# Fitting a nanobody to a YezG family immunity protein

A serine flanked by two tyrosines sits on a strand of our target, a YezG family immunity protein from Eubacteriales. Nearby, a helix presents both hydrophobic and acidic side chains.

The target sequence: MMNDKIYQLIFDAVSDFLPEEWTDLIVYLEHGEEAYSYCFYVKTHGKYIKCFDLNIPEEKLLAAFARIEKKVSTERNKLDKCWSNMTMIIDGNGNMKTDFDYTDLSRGNYHYKKAWKKKYLV

The starting nanobody: QVQLVETGGGLVQAGGSLRLSCAASGNDVDFFIMGWFRQAPGKQRELVAAITSGLRPSYADSVKGRFTISRDNTKGSVYLQMNSLKPEDTAVYYCAAFGINEGGNIDLYWGRGTQVTVSS

The predicted pose of the binder on its target:
């Protein structure tokens, strides 16, 4: 079980980038061997906007993702069975949910990402 | 895939200089944002300098005026010139690369790191 403080760290790392009015935040964290694949989506005015479309300076976004990766890897390394993808969901009422996936993504993640978008960006 | 190999670390006296090099290989690496992070014992990894594919640098406040990041896309290399070194600069320095993939995610790649030790 991941340390509860990690979820607050993830939110704090991206919260300054969110628009003033938002209802849902969906964070995608994929961890592989020495490679990581991250993004987040925010729902505002009924529409999901991916992190690249939020006018965030690239260096600030990358610094935030690097901080997330270091802390998440530390906690993930303590687990008996390591997940390949974590999805963090914060809804409009402030409820938080975390989903873990254990699918082997070391050989590619294209179909996984397509299914993920259908599942979470509703 | 992107692979990053750091060189140029070592032991140096305060006030001295070192030049770190990062050899980057892989498809589309010229379009990546490249950077240097460092981690001292007991501290969090921090961004030191970053440089975009358009060669626009940025720096942490603690190194401005002393460190210079540069990039040679023809060699696939990124450099960190470190001048006026202080004992506080002692850390493992990591080369990092950040690229946007087809799925719209940022892929993060790290080198293994090179030790920089600044003696007083």
């Amino acid at each position: 079980m991941m340390n509860d403080k990690i979820y607050q760290l993830i939110f704090d790392a991206v919260s300054d980038f969110l628009p003033e009015e938002w209802t849902d935040l969906i964070v995608y964290l994929e961890h592989g061997e020495e490679a990581y694949s991250y993004c987040f989506y925010v729902k505002t005015h009924g529409k999901y906007i991916k992190c690249f479309d939020l006018n965030i300076p690239e260096e600030k976004l990358l610094a935030a993702f690097a901080r997330i990766e270091k802390k998440v890897s530390t906690e993930r390394n303590k687990l008996d069975k390591c997940w390949s993808n974590m999805t963090m969901i914060i809804d409009g009422n402030g409820n938080m949910k975390t989903d873990f996936d254990y699918t082997d993504l070391s050989r590619g993640n294209y179909h996984y990402k397509k299914a993920w978008k259908k599942k979470y960006l509703v | 895939q992107v692979q990053l190999v750091e060189t140029g670390g070592g032991l140096v006296q305060a006030g001295g200089s070192l030049r770190l090099s990062c050899a980057a290989s892989g498809n589309d690496v010229d379009f990546f944002i490249m950077g240097w992070f460092r981690q001292a014992p007991g501290k969090q990894r921090e961004l030191v300098a970053a440089i975009t594919s358009g060669l626009r640098p940025s720096y942490a406040d603690s190194v401005k005026g002393r460190f210079t990041i540069s990039r040679d896309n023809t060699k696939g290399s990124v450099y960190l010139q470190m001048n006026s070194l202080k004992p506080e600069d002692t850390a493992v320095y990591y080369c990092a690369a950040f690229g946007i993939n087809e799925g719209g995610n940022i892929d993060l790649y790290w080198g293994r790191g090179t030790q920089v030790t600044v003696s007083s």

Every structure and binding effect here is computed, not measured. Residues are numbered sequentially along each chain, without an antibody numbering scheme.

Initially, the binder's CDR3 loop runs alongside target Tyr36, Ser37 and Tyr38, while its framework leans on the helix. Mutations are always in the binder, and each mutant is made from the parent sequence, the best design so far.

## Ile33Leu and Ile106Leu

Can leucine stand in for isoleucine in CDR1 and CDR3? The modelled interaction gets much weaker. Binder Ile33 rests against target Glu58, while Ile106 pairs backbones with target Tyr38 and touches Phe52, Leu61 and Phe65. The mutant has no reliable pose; branching may matter at either position.

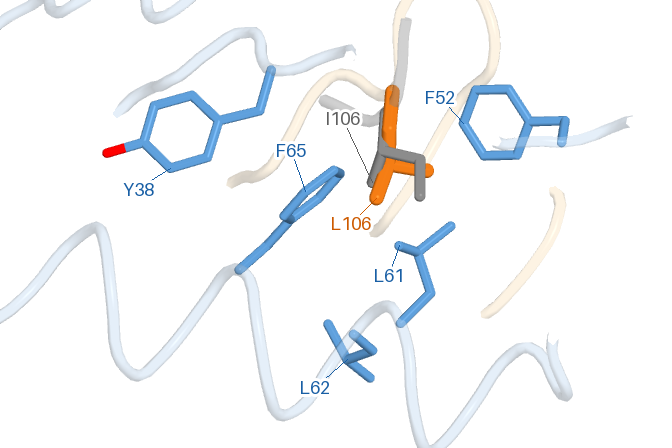
Ile106Leu, with the old side chain gray, the new one orange, and target Tyr38, Phe52 and Phe65 blue. Each close-up shows one of several predicted models, with close polar atoms joined by dashes; only those that persist from model to model count as bonds in the text.

## Asn105Leu and Tyr109Leu

What about two new leucines in CDR3? Predicted binding drops sharply. Binder Asn105 hydrogen-bonds to target Ser37 amid Tyr28, Tyr38, Cys39 and Lys113, and binder Tyr109 touches target Ala35. With no trustworthy placement for the mutant, neither change can be singled out.

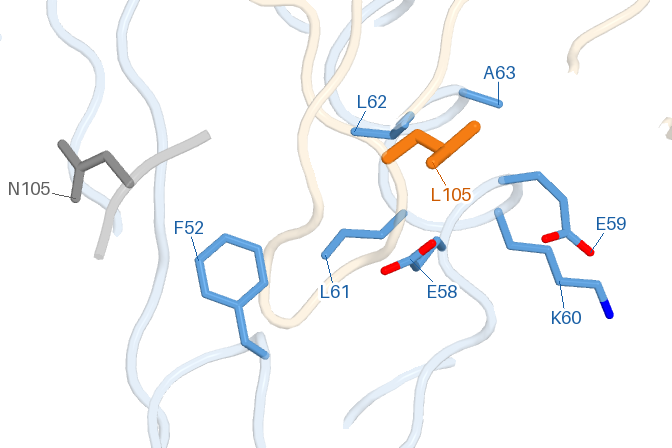
Asn105Leu laid onto the parent's pose, with target Phe52, Glu58 and Leu62.

## Asn101Ile, Asn105Gln and Asp107Ser

How does CDR3 respond to replacing three polar residues? This mutant is far less likely to bind, by the model. All three originals hydrogen-bond to target Ser37, so disturbing that network may be why no clear pose emerges.

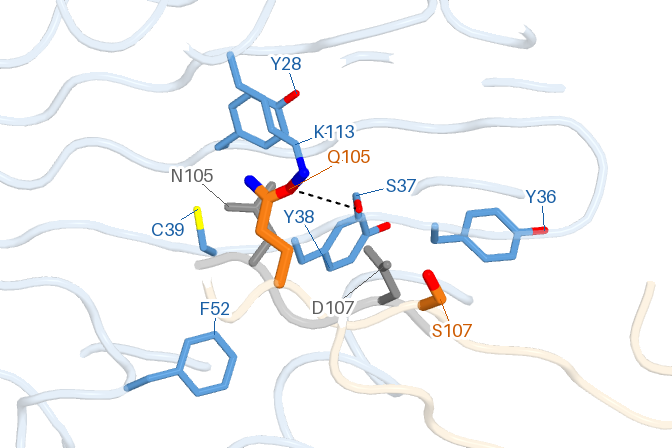
Asn105Gln and Asp107Ser, with target Tyr36, Ser37 and Tyr38.

## Asn105Ser and Leu108Tyr

What if one CDR3 residue shrinks and another grows? The pair is predicted to be very harmful. Binder Leu108 pairs backbones with target Tyr36 and touches Phe65. Tyrosine might crowd that spot, or serine underfill Asn105's, but the new contacts are uncertain.

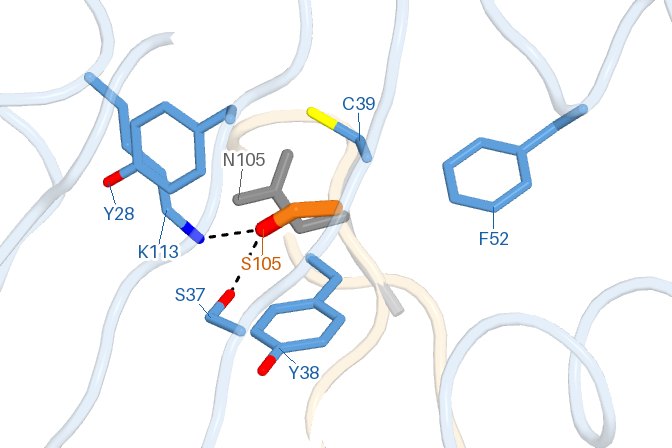
Asn105Ser, with target Tyr28, Ser37 and Lys113.

## Ile33Val, Leu55Gly and Asn105Leu

What does one mutation in each CDR do? The modelled interaction gets stronger, and this becomes the parent sequence. Binder Val33 still touches target Glu58, and position 55 has no steady contact before or after. Binder Leu105 lies against target Tyr28, Ser37 and Lys113, although the hydrogen bonds from binder positions 101 and 105 to Ser37 disappear.

Leucine plausibly suits the tyrosine ring and lysine's hydrocarbon stem, but the three mutations share the credit. Its earlier poor showing may reflect the accompanying Tyr109Leu.

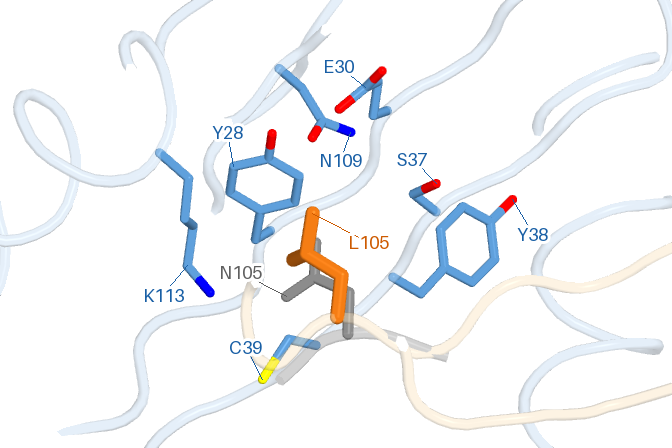
Asn105Leu, with target Tyr28, Ser37 and Lys113.

## Ser58Ile and Leu108Asn

Can CDR2 turn greasier while CDR3 turns more polar? The mutant is predicted to bind much more weakly. Binder Ser58 touches target Glu59, and binder Leu108 now meets target Glu69 while pairing with Tyr36. No dependable pose remains, perhaps because asparagine favors strand geometry less than leucine does.

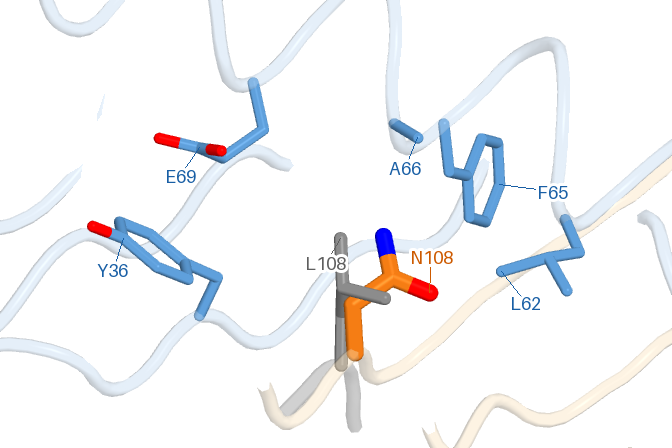
Leu108Asn laid onto the parent's pose, with target Tyr36 and Glu69.

## Gly104Ala and Leu105Val

Do small changes at neighboring CDR3 positions matter? They greatly weaken the modelled interaction, leaving the placement uncertain. Binder Gly104 only grazes target Cys39, Phe52 and Lys113. Alanine could restrict the loop's bend, while valine may fall short of target Tyr28.

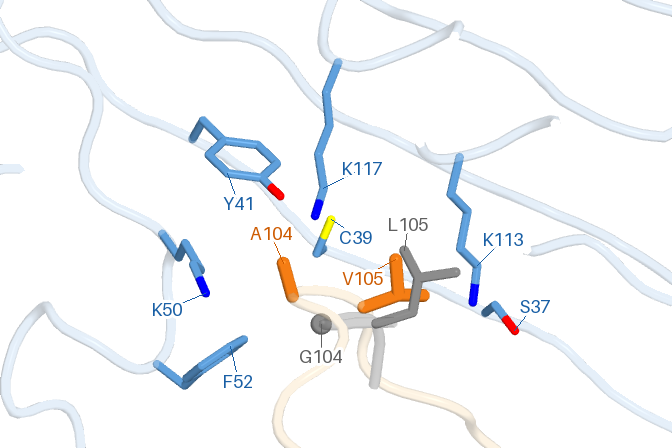
Gly104Ala and Leu105Val, with target Cys39, Phe52 and Lys113.

## Val33Tyr, Arg56Tyr and Ile100Leu

How do two tyrosines and a leucine fare across the CDRs? By the model, binding becomes far less likely. Binder Val33 and Ile100 touch target Glu58 and Phe52 respectively, and binder Arg56 forms a salt bridge with target Glu59. The new contacts are unresolved, but neutral tyrosine cannot replace that charge pair.

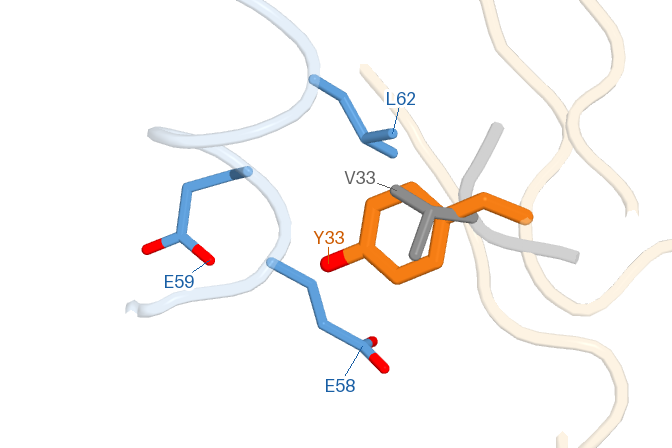
Val33Tyr, with target Glu58, Glu59 and Leu62.

## Gly104Leu and Leu105Ile

What happens with more bulk in CDR3? Much weaker binding is predicted, with no settled pose. Leucine may not fit where glycine skims the target, and isoleucine reshapes the side chain facing target Tyr28 and Lys113.

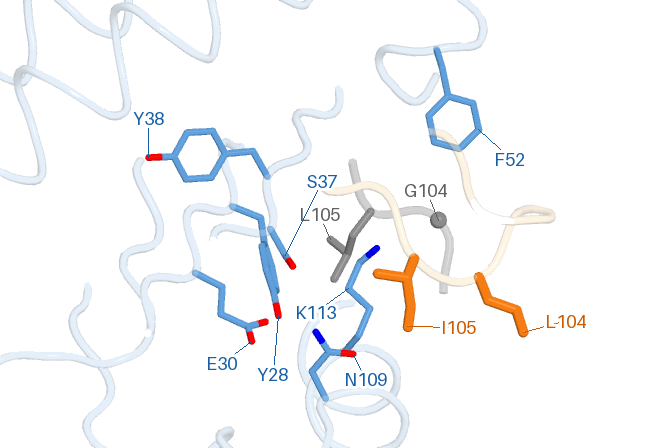
Gly104Leu and Leu105Ile laid onto the parent's pose, with target Tyr28, Phe52 and Lys113.

## Phe98Leu and Leu105Asp

What if CDR3 loses a ring and gains a charge? The combination is predicted to be very harmful. Binder Phe98 sits against target Leu61 and Leu62, and binder Leu105 against target Tyr28. The mutant cannot be placed reliably; partly burying aspartate could be costly.

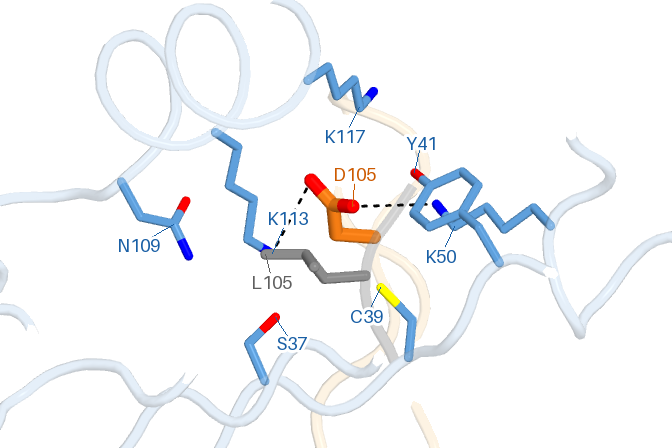
Leu105Asp, with target Ser37, Cys39 and Lys113.

## Gly103Ser and Leu105Asp

How does that aspartate fare with another partner? The modelled interaction again gets much weaker. Binder Gly103 hydrogen-bonds through its backbone to target Lys113. No convincing pose forms, suggesting that this nearby positive charge cannot offset the two changes.

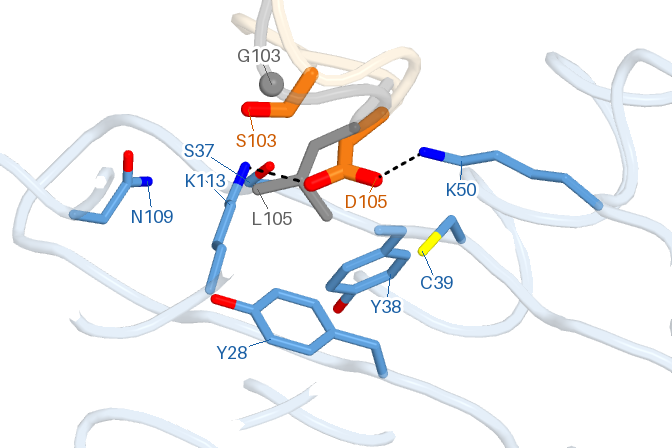
Gly103Ser and Leu105Asp, with target Tyr28, Ser37 and Lys113.

## Val29Ile and Phe98Leu

And Phe98Leu alongside a CDR1 mutation? This mutant is predicted to bind much more tightly and becomes the parent sequence. Binder Leu98 keeps target Leu61 and Leu62 and adds Phe65, while position 29 has no lasting contact either way. Binder Val33, Ala50 and Thr52 gain contacts with target Leu62, Glu59 and Glu58 respectively, though binder Ile106 loses target Leu61.

Leucine may let the helix settle closer, although Val29Ile could contribute. Aspartate now looks the likelier culprit in the earlier Phe98Leu pairing.

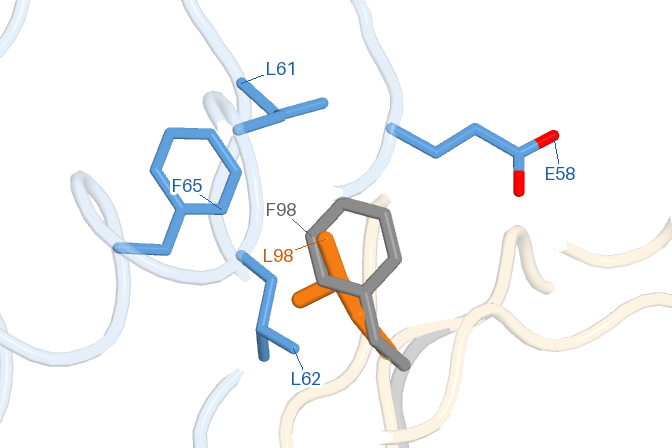
Phe98Leu, with target Leu61, Leu62 and Phe65.

## Gly103Arg and Leu108Val

What do arginine and valine bring to CDR3? They make binding far less likely, by the model. Both original residues form backbone hydrogen bonds, to target Lys113 and Tyr36 respectively. The mutant's pose is unclear, but arginine might repel the lysine or restrict the loop.

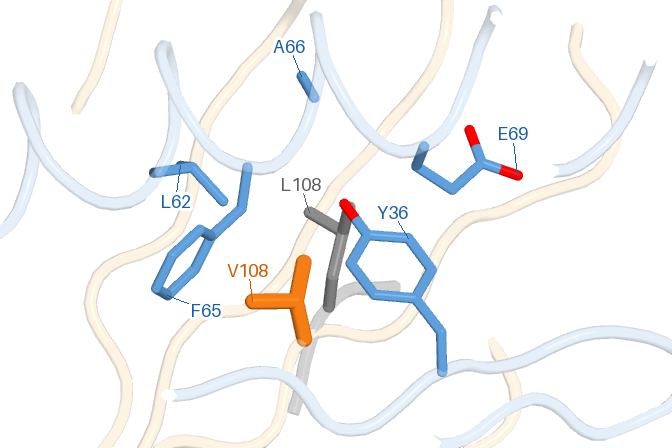
Leu108Val, with target Tyr36, Phe65 and Glu69.

## Arg56Leu and Leu108Phe

How about leucine in CDR2 and a ring in CDR3? Predicted binding falls steeply, and no reliable arrangement appears. The salt bridge to target Glu59 cannot form, and phenylalanine may fit poorly beside target Tyr36 and Glu69.

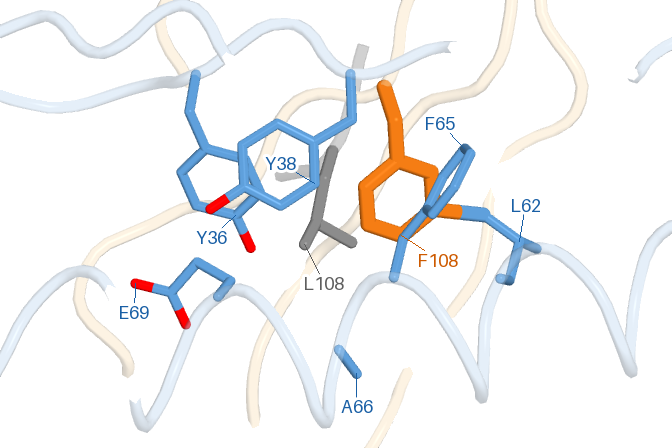
Leu108Phe, with target Tyr36, Phe65 and Glu69.

## Asp28Asn and Ser53Lys

What if CDR1 and CDR2 become more positive? The pair is predicted to be helpful and joins the parent sequence. Binder Ser53 hydrogen-bonds to target Glu58, whereas Lys53 has no steady contact, nor does either residue at 28. Elsewhere, binder Phe32 gains target Phe52, Glu58 and Leu61, while binder Ile106 loses Phe52.

Contacts at the mutated positions don't explain the gain. Longer-range attraction to the acidic helix is one possibility.

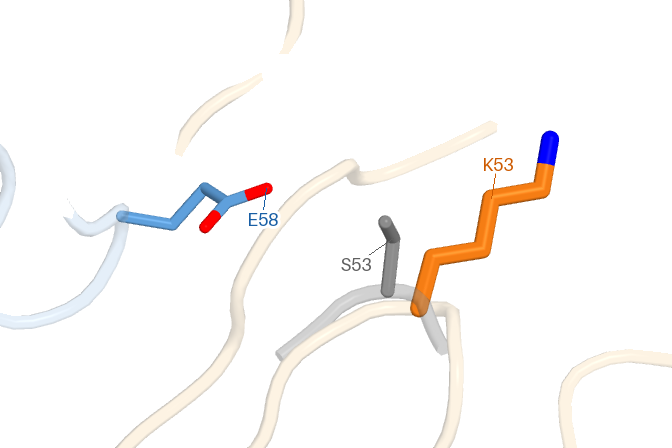
Ser53Lys, with target Glu58.

## Phe32Thr, Val33Trp and Asp107Tyr

Can aromatic rings be redistributed across CDR1 and CDR3? The modelled interaction gets far weaker. Threonine removes the ring lying against target Phe52 and Leu61, tryptophan may crowd target Glu58 and Leu62, and tyrosine replaces a hydrogen-bond partner of target Ser37. Without a clear pose, the cause stays open.

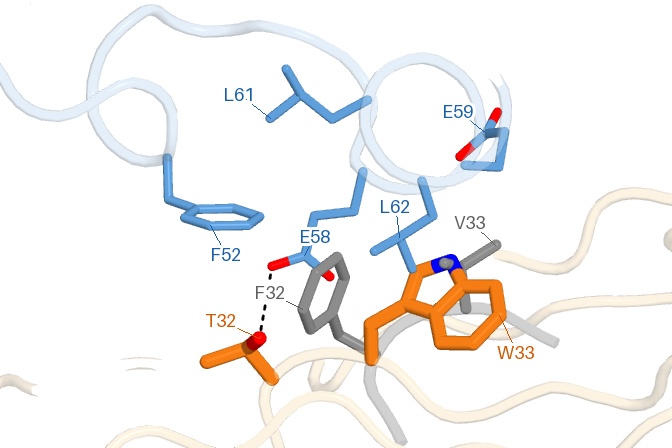
Phe32Thr and Val33Trp, with target Phe52, Glu58 and Leu62.

## Ala50Asn, Arg56Ser and Leu98Tyr

What do neutral polar groups do in CDR2 and CDR3? The mutant is predicted to bind much more weakly. Binder Ala50 touches target Glu59, and Arg56 now bridges both target Glu58 and Glu59. The new placement is uncertain, but serine forfeits those salt bridges, and tyrosine may crowd target Leu61, Leu62 and Phe65.

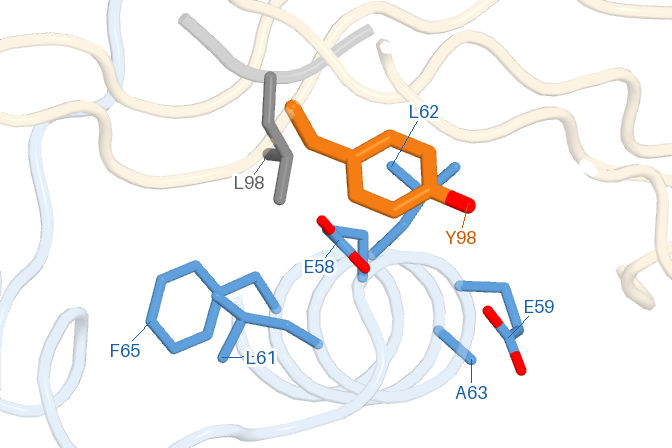
Leu98Tyr laid onto the parent's pose, with target Leu61, Leu62 and Phe65.

## What this target wants

The best design carries Asp28Asn, Val29Ile, Ile33Val, Ser53Lys, Leu55Gly, Phe98Leu and Asn105Leu. Its interface is confidently modelled, and it is predicted to bind much more tightly than the start.

Its sequence: QVQLVETGGGLVQAGGSLRLSCAASGNNIDFFVMGWFRQAPGKQRELVAAITKGGRPSYADSVKGRFTISRDNTKGSVYLQMNSLKPEDTAVYYCAALGINEGGLIDLYWGRGTQVTVSS

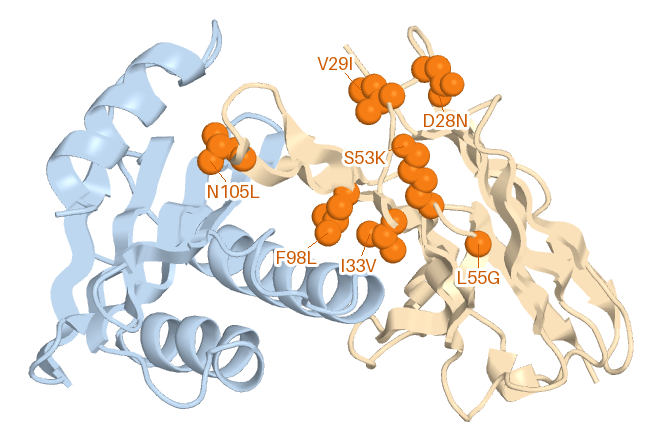
The final complex, with the target pale blue, the binder pale orange and mutated side chains as orange spheres.

Along the target's strand, the predictions favor backbone pairing from binder Ile106 and Leu108 to target Tyr38 and Tyr36, with binder Asp107 hydrogen-bonding to target Ser37. They also favor glycines at binder positions 103 and 104, followed by a leucine against target Tyr28 and Lys113.

Along the helix, they favor hydrophobic binder residues (Phe32, Val33, Phe37 and Leu98) over target Leu61, Leu62 and Phe65. Binder Arg56 supplies positive charge for target Glu58 and Glu59, and binder Trp110 hydrogen-bonds to target Glu69.

The predictions disfavor mutants with large rings at binder position 33, aspartate at 105, or replacements for Arg56, Gly103, Gly104 or Leu108. Since every mutation comes with others, each of these preferences is an inference from combinations.